# An antibody Fv against an Oceanospirillaceae UBA domain-containing protein

The starting design is an antibody Fv with no reliably predicted position on its target, a UBA domain-containing protein from Oceanospirillaceae. Nothing here has been assayed: the structures and all effects on binding come from a model.

Target sequence: MDHNKLSTQLKQLLKQGYSKDEIRNLIIAPRAAVEQALCELQSQHNQQQQQARILRGQADFAISLRR

Starting design: VH: EVQLVESGGGLVQPGGSLRLSCAASGFTFSEHYMNWVRQAPGKGLEWVGEIRNIFGGYTTHYAESVKGRFTISRDDSKNSLYLQMNSLKTEDTAVYYCARFVKDASKSPDEDLGKSPWGQGTTVTVSS VL: DIVMTQTPLSLSVTPGQPASISCKSSQSLLASVGLTLLNWVLQKPGQSPQRLIYEASKRDSGVPDRFSGSGSGTDFTLKISRVEAEDVGVYYCMQILDLVTFGQGTKLEIK

Computed backbone of the complex, before any changes:
């Protein structure tokens, strides 16, 4: 299974409410590939969440300056 | 050990509001969907709603009986789940449970995936 | 929404005798990963609910082997081979495939 196909499958399972531990338990693939894909998906979401917090803080600050 | 502790119940008049909290421990809270379930006196279990994890975009779903009146939220940094109840009705009187429903409850060598305890619940009474 | 229908809604059993509870879902509970996402839950008098059976047929930790779950797809059964006084309470089937739905509950009493 190529990396892109695995990553897409794991992302869909996470969206469906399977935890990372459940995925590790259910997915038949090399452990290193699964761990790498889960790590990358977590990093993507961490970056998205951090960027959203920064943008919200910038918007809140800009709103306060208008007054 | 996995624990879920509900709080915030009490007596409130019809039309009032109440906010319930659920403190979670013993598992990676942020990875799981979380649910509210209620049980009116002498009645069966009724699902109230869910909030999905970060991978599910924190989206929420509600039973028709509470849609538009109840709001579920979570704070993953505090391992906490919340239920904001507005426009309360007498039929909302119940014990409220927070719950995690694992999809694969087989044990994992790295974590006890099998445990899915219910807390003791918190009682909401909506009465004049 | 997935509808869960339990029968019977009430069951009175002589101690030592078997009991059987049926649960039907409006849709298959088989997930794409091969799990059957059907749980059985017991609520004893005055207690919070507790999971008995997960994945249709697997007993939770500490559940006596007189409890057995069976079925697949849309038809599920919980059996108690020899009912004991401690088994009284309300039994619910529940699905966790798409949102969450409970059956109506089956009250088990000792006669």
């Amino acid at each position: 299974m190529d990396h892109n196909k695995l990553s897409t499958q794991l992302k869909q399972l996470l969206k469906q409410g399977y935890s990372k531990d459940e995925i590790r338990n259910l997915i038949i693939a090399p452990r290193a590939a699964v761990e790498q894909a889960l790590c990358e998906l977590q990093s993507q979401h961490n970056q998205q969440q951090q960027q959203a917090r920064i943008l919200r803080g910038q918007a809140d600050f800009a709103i306060s300056l208008r007054r | 050990e996995v624990q879920l502790v509900e709080s915030g119940g009490g007596l409130v008049q019809p039309g009032g509001s109440l906010r319930l909290s659920c403190a979670a421990s013993g598992f990676t809270f942020s990875e799981h969907y979380m649910n509210w379930v209620r049980q009116a006196p002498g009645k069966g279990l009724e699902w109230v709603g869910e909030i999905r994890n970060i991978f599910g975009g924190y989206t929420t779903h509600y039973a028709e009986s509470v849609k538009g009146r109840f709001t579920i939220s979570r704070d993953d940094s505090k391992n906490s789940l919340y239920l904001q109840m507005n426009s309360l009705k007498t039929e909302d009187t119940a014990v409220y449970y927070c719950a995690r429903f694992v999809k694969d409850a087989s044990k994992s060598p790295d974590e006890d995936l099998g445990k899915s305890p219910w807390g003791q619940g918190t009682t909401v009474t909506v009465s004049s | 929404d997935i509808v869960m229908t339990q029968t019977p809604l009430s069951l009175s059993v002589t101690p030592g005798q078997p009991a059987s509870i049926s649960c039907k879902s409006s849709q298959s509970l088989l997930a794409s990963v091969g799990l059957t996402l059907l749980n059985w839950v017991l609520q004893k008098p005055g207690q919070s609910p507790q999971r008995l059976i997960y994945e249709a047929s697997k007993r939770d930790s500490g559940v006596p082997d007189r409890f057995s779950g069976s079925g697949s797809g849309t038809d599920f059964t919980l059996k108690i081979s020899r009912v004991e006084a401690e088994d009284v309470g309300v039994y619910y089937c529940m699905q966790i495939l798409d949102l969450v739905t409970f059956g109506q509950g089956t009250k088990l009493e000792i006669k």

Binder residues are marked VH or VL and numbered sequentially along each chain. Each step is compared with the baseline, the best design up to that point.

## CDR-H1 and its neighbouring loops

Step 1 combines VH Y33->K with VL V33->M and gives a poorer predicted binder. Neither this variant nor the start can be placed with confidence, so contacts cannot explain the loss.

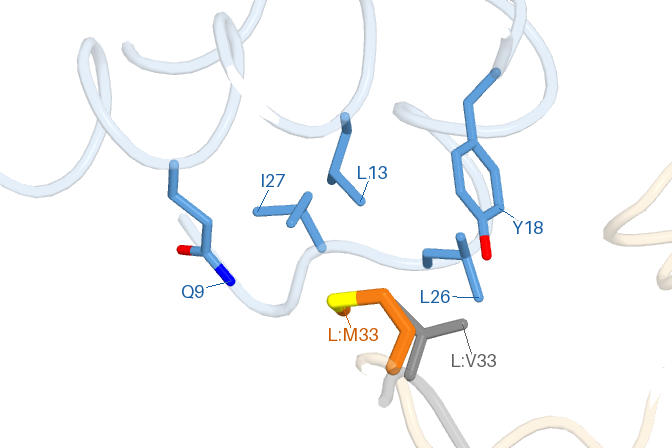
VL V33->M near target L13, Y18 and L26, with the old side chain gray, the new one orange and the target residues blue. Only one of the repeated predictions is pictured each time, with dashes for its possible hydrogen bonds; the text counts only contacts that most of the models share.

Step 2, VH Y33->W with VH S106->P, leaves predicted binding about the same. The pose is still uncertain, and the start remains the baseline.

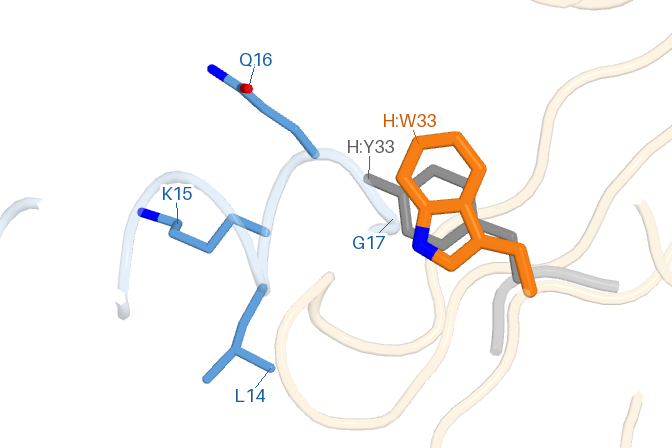
VH Y33->W with target L14, K15, Q16 and G17.

## CDR-H2 and the target helices

Step 3, VH F55->W, is predicted to bind better and becomes the baseline. The Fv now has a defined pose, with the tryptophan against two helical stretches of the target: L14 and K15 in one, and L41, Q42 and H45 in the other. The larger ring system plausibly bridges them better than phenylalanine can.

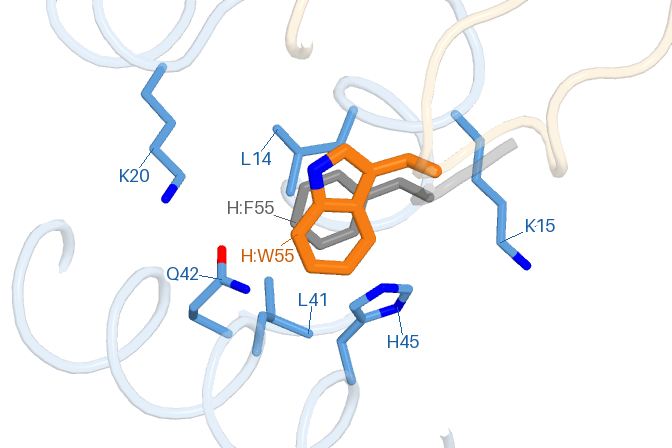
VH F55->W with target L14, K15, L41, Q42 and H45.

In step 4, VH W55->I underperforms badly in silico. The defined pose is lost, suggesting that a short, branched side chain cannot replace the broad ring, however hydrophobic it is.

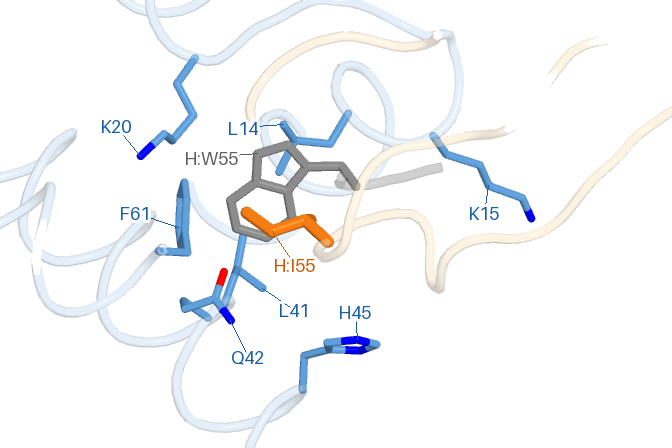
VH W55->I with target L14, K15, L41, Q42 and H45.

Step 5 pairs VH W55->Y with VH E111->N and is predicted to be harmless, though the baseline stays. Tyrosine keeps target L14, K15 and H45 and loses L41, for which a new hydrogen bond to Q42 may compensate. VH 111 has no stable target contact in either form.

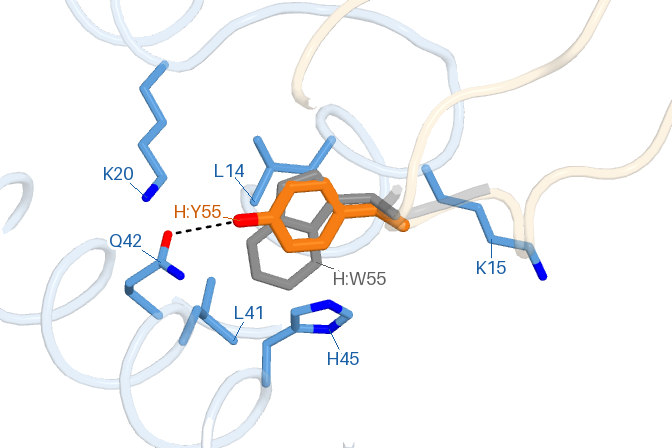
VH W55->Y with target L14, K15, L41, Q42 and H45.

## Around the target's G17–S19 loop and H45

Step 6, VH E31->H, is predicted to be very harmful. The glutamate lies against target S19 and K20 and hydrogen-bonds to the K20 backbone, whereas histidine leaves the whole pose uncertain. A carboxylate probably suits this spot because it can accept a backbone hydrogen bond while complementing the lysine's charge.

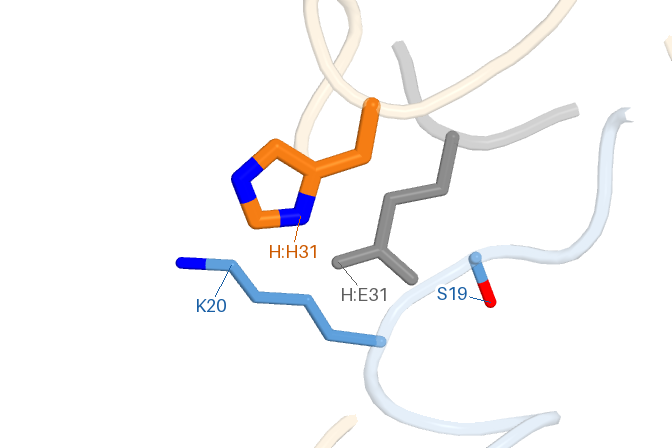
VH E31->H with target S19 and K20.

Step 7, VH I54->D, gives a far better predicted binder and is carried forward. Isoleucine only rests against target H45, while aspartate also hydrogen-bonds to it, a likely better match for the polar ring. Elsewhere, VH Y33 gains a hydrogen bond to the target G17 backbone and VH N53 loses one to the L14 backbone, so the effect may not be purely local.

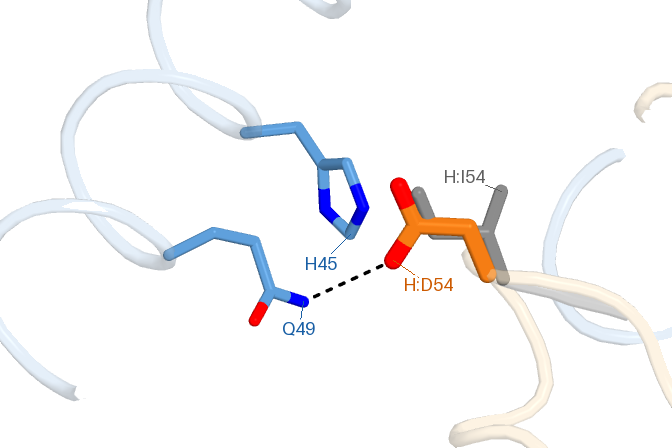
VH I54->D with target H45 and Q49.

Step 8 makes VH H32->T and VH K107->Y, and the pair underperforms in silico. The tyrosine gains contact with target D21 and N25, and VH D104 forms a hydrogen bond to N25. However, VH 32 leaves target S19, and VH Y33 loses its bond to G17. The losses at the loop may outweigh the gains, but neither mutation is tested alone.

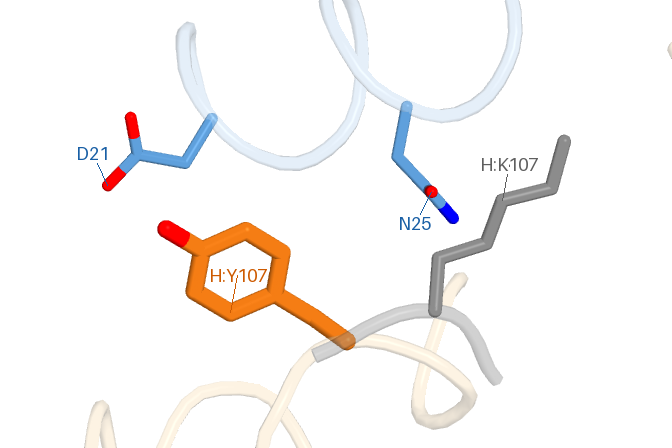
VH K107->Y with target D21 and N25.

Step 9, VH S108->I with VL S32->T, is neutral in silico and is not kept. Both positions are peripheral: VH 108 goes from grazing target N25 to grazing E22, and VL 32 just brushes Q16 either way.

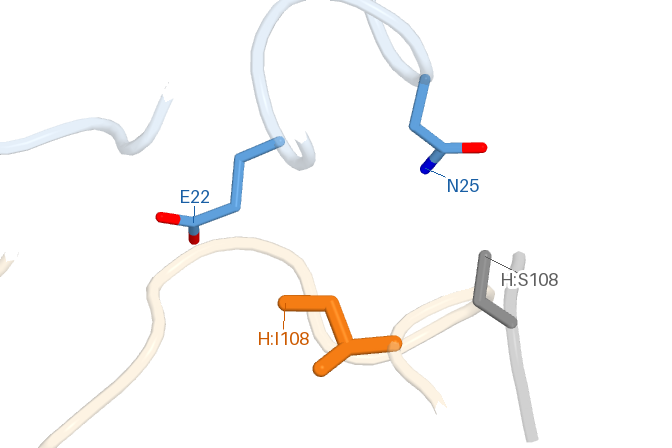
VH S108->I with target E22 and N25.

With VH Y33->N, step 10 is predicted to bind worse. Tyrosine covers target Q16 and G17 and hydrogen-bonds to the backbone of K15 and G17. Asparagine offers only a bond to the Q16 backbone, and is probably too small to cover the loop.

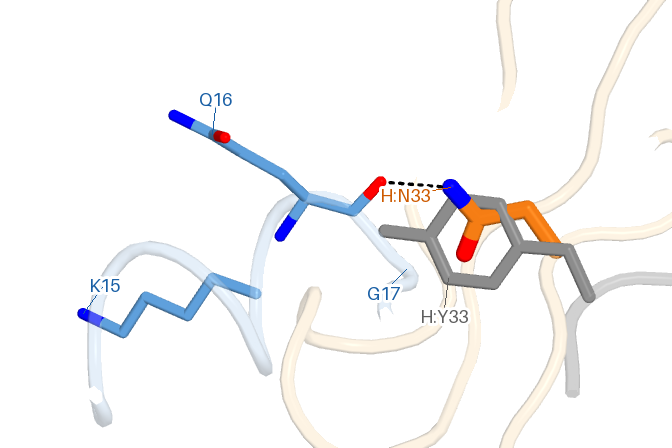
VH Y33->N with target K15, Q16 and G17.

Step 11, VH D54->S with VH W55->Y, yields a poorer predicted binder. Serine still hydrogen-bonds to target H45 but no longer nestles against it. Tyrosine bonds to Q42 but gives up K15 and L41. Its tolerance in step 5 casts suspicion on the serine, although the background differs and either mutation could contribute.

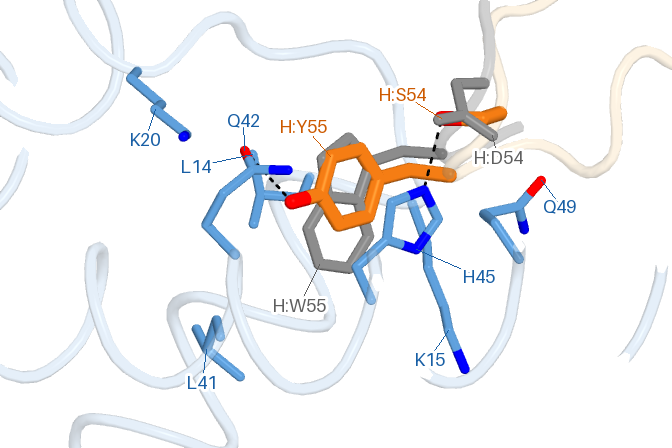
VH D54->S and VH W55->Y with target L14, K15, L41, Q42 and H45.

## CDR-L1, CDR-H3 and the surface around target K15

Step 12, VL V33->F, makes little difference to predicted binding, and the baseline keeps valine. The ring retains target L13 and trades Y18 for L26 and I27, while VH W55 picks up K11. This hydrophobic patch seems to accept extra bulk without rewarding it.

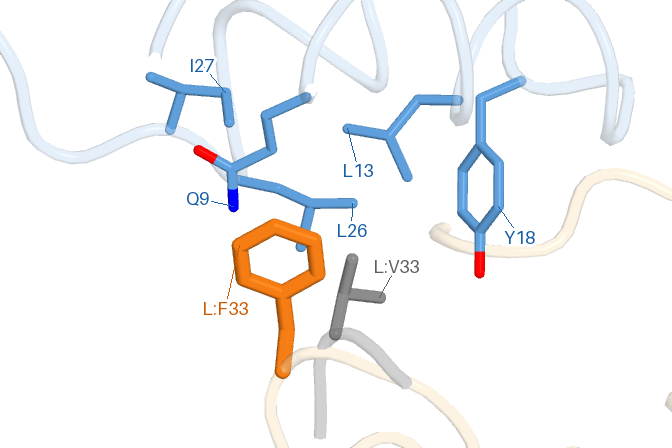
VL V33->F with target L13, Y18, L26 and I27.

Step 13 combines VH G56->A with VH D104->S, outperforms the baseline in silico and replaces it. Alanine reaches target K15, where glycine has no lasting contact. Serine no longer lies against target E22 and L26 but keeps its backbone hydrogen bond to E22. VH N53 also regains its bond to the L14 backbone, and VH Y33 settles against K15 while losing its bond to G17. Closer packing around K15 may explain the gain, but the credit belongs to the pair.

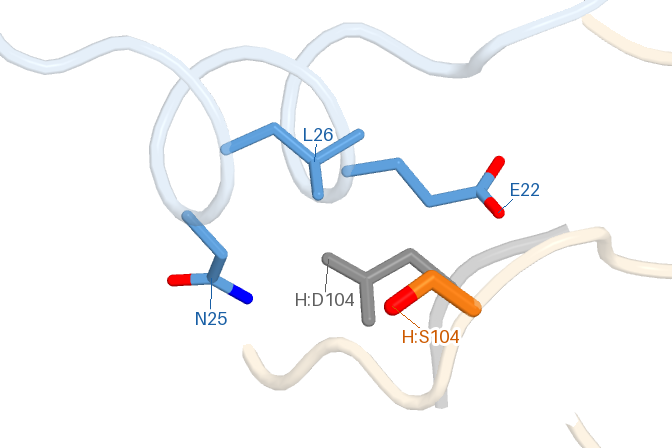
VH D104->S with target E22, N25 and L26.

Step 14, VH S106->H with VH K107->Y, is predicted to bind about as well and is not kept. VH 106 loses target D21, while VH 107 turns a glancing contact with N25 into a fuller one. The two changes may cancel, or both may matter little.

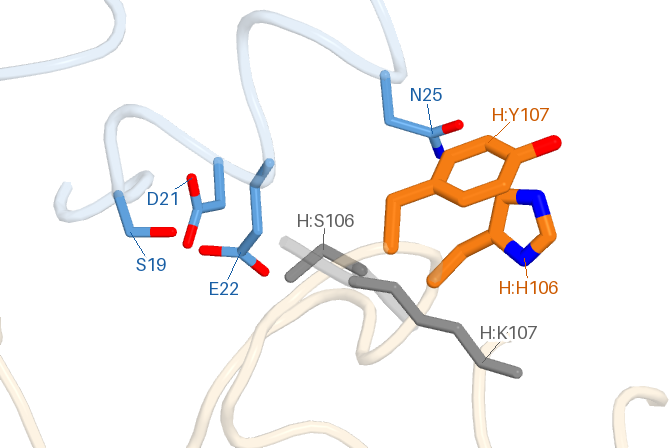
VH S106->H and VH K107->Y with target S19, D21, E22 and N25.

In step 15, VH A56->Y is predicted to bind far worse. Both side chains touch target K15, and VH S106 even gains N25, so the contacts do not explain the drop. The site may simply have too little room for a ring.

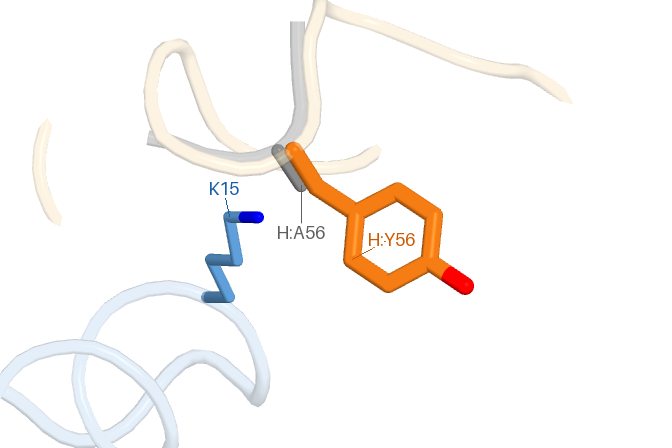
VH A56->Y with target K15.

Step 16, VH Y33->N with VH S104->G, is predicted to be harmful. Glycine preserves the backbone bond to target E22. Asparagine swaps the tyrosine's hold on K15, Q16 and G17 for a bond to the Q16 backbone. Given step 10, it is the likelier cause.

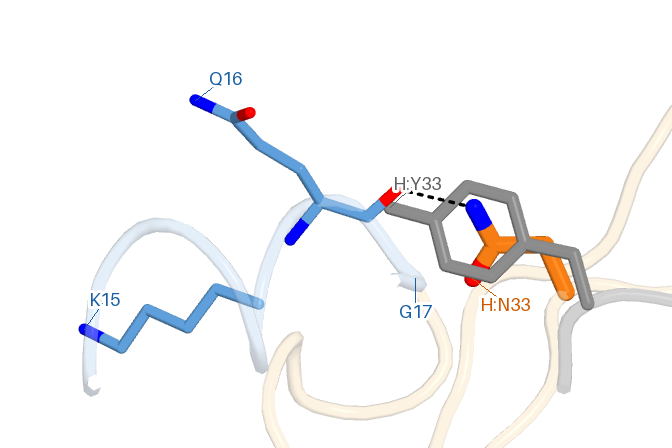
VH Y33->N with target K15, Q16 and G17.

Step 17, VH W55->Q with VL V33->L, gives a far poorer predicted binder. Glutamine keeps target L14, K15 and H45 but loses L41 and Q42, while leucine adds L26 to the valine's contacts with L13 and Y18. Steps 4 and 12 point to the missing aromatic ring, though the two mutations are not separated.

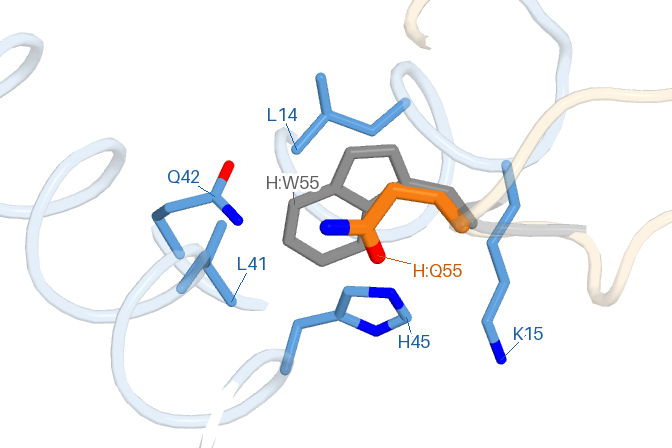
VH W55->Q with target L14, K15, L41, Q42 and H45.

## The interface as a whole

The best design is that of step 13, carrying VH I54->D, F55->W, G56->A and D104->S. It is a far better predicted binder than the start, and its interface is modelled with confidence.

Final design: VH: EVQLVESGGGLVQPGGSLRLSCAASGFTFSEHYMNWVRQAPGKGLEWVGEIRNDWAGYTTHYAESVKGRFTISRDDSKNSLYLQMNSLKTEDTAVYYCARFVKSASKSPDEDLGKSPWGQGTTVTVSS VL: DIVMTQTPLSLSVTPGQPASISCKSSQSLLASVGLTLLNWVLQKPGQSPQRLIYEASKRDSGVPDRFSGSGSGTDFTLKISRVEAEDVGVYYCMQILDLVTFGQGTKLEIK

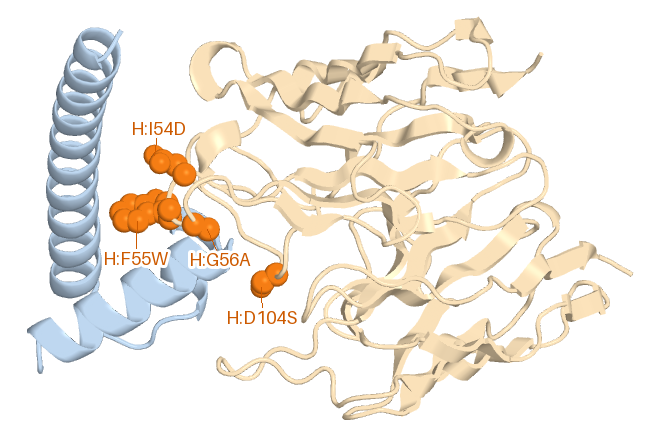
The final complex, with the target pale blue, the binder pale orange and the side chains that differ from the start as orange spheres.

The predictions favor a binder anchored by CDR-H2. VH 55 needs a large aromatic between target L14 and K15 and the helix bearing L41, Q42 and H45. Tryptophan serves, and tyrosine matches it in one background. Beside it, aspartate at VH 54 suits target H45. A small alanine at VH 56, against target K15, is favored together with serine at VH 104.

Along the target's loop, the predictions favor glutamate at VH 31 and tyrosine at VH 33, both hydrogen-bonded to target backbone. CDR-H3 holds target E22 through the backbone of VH K103 and S104, while the hydrophobic VL V33 and L35 cover target L13, Y18 and L26. The larger side chains tried at VL 33 and VH 106 to 108 bring no predicted gain.

The changes to avoid are a non-aromatic residue at VH 55, a bulky ring at VH 56, histidine at VH 31 and a short polar side chain at VH 33.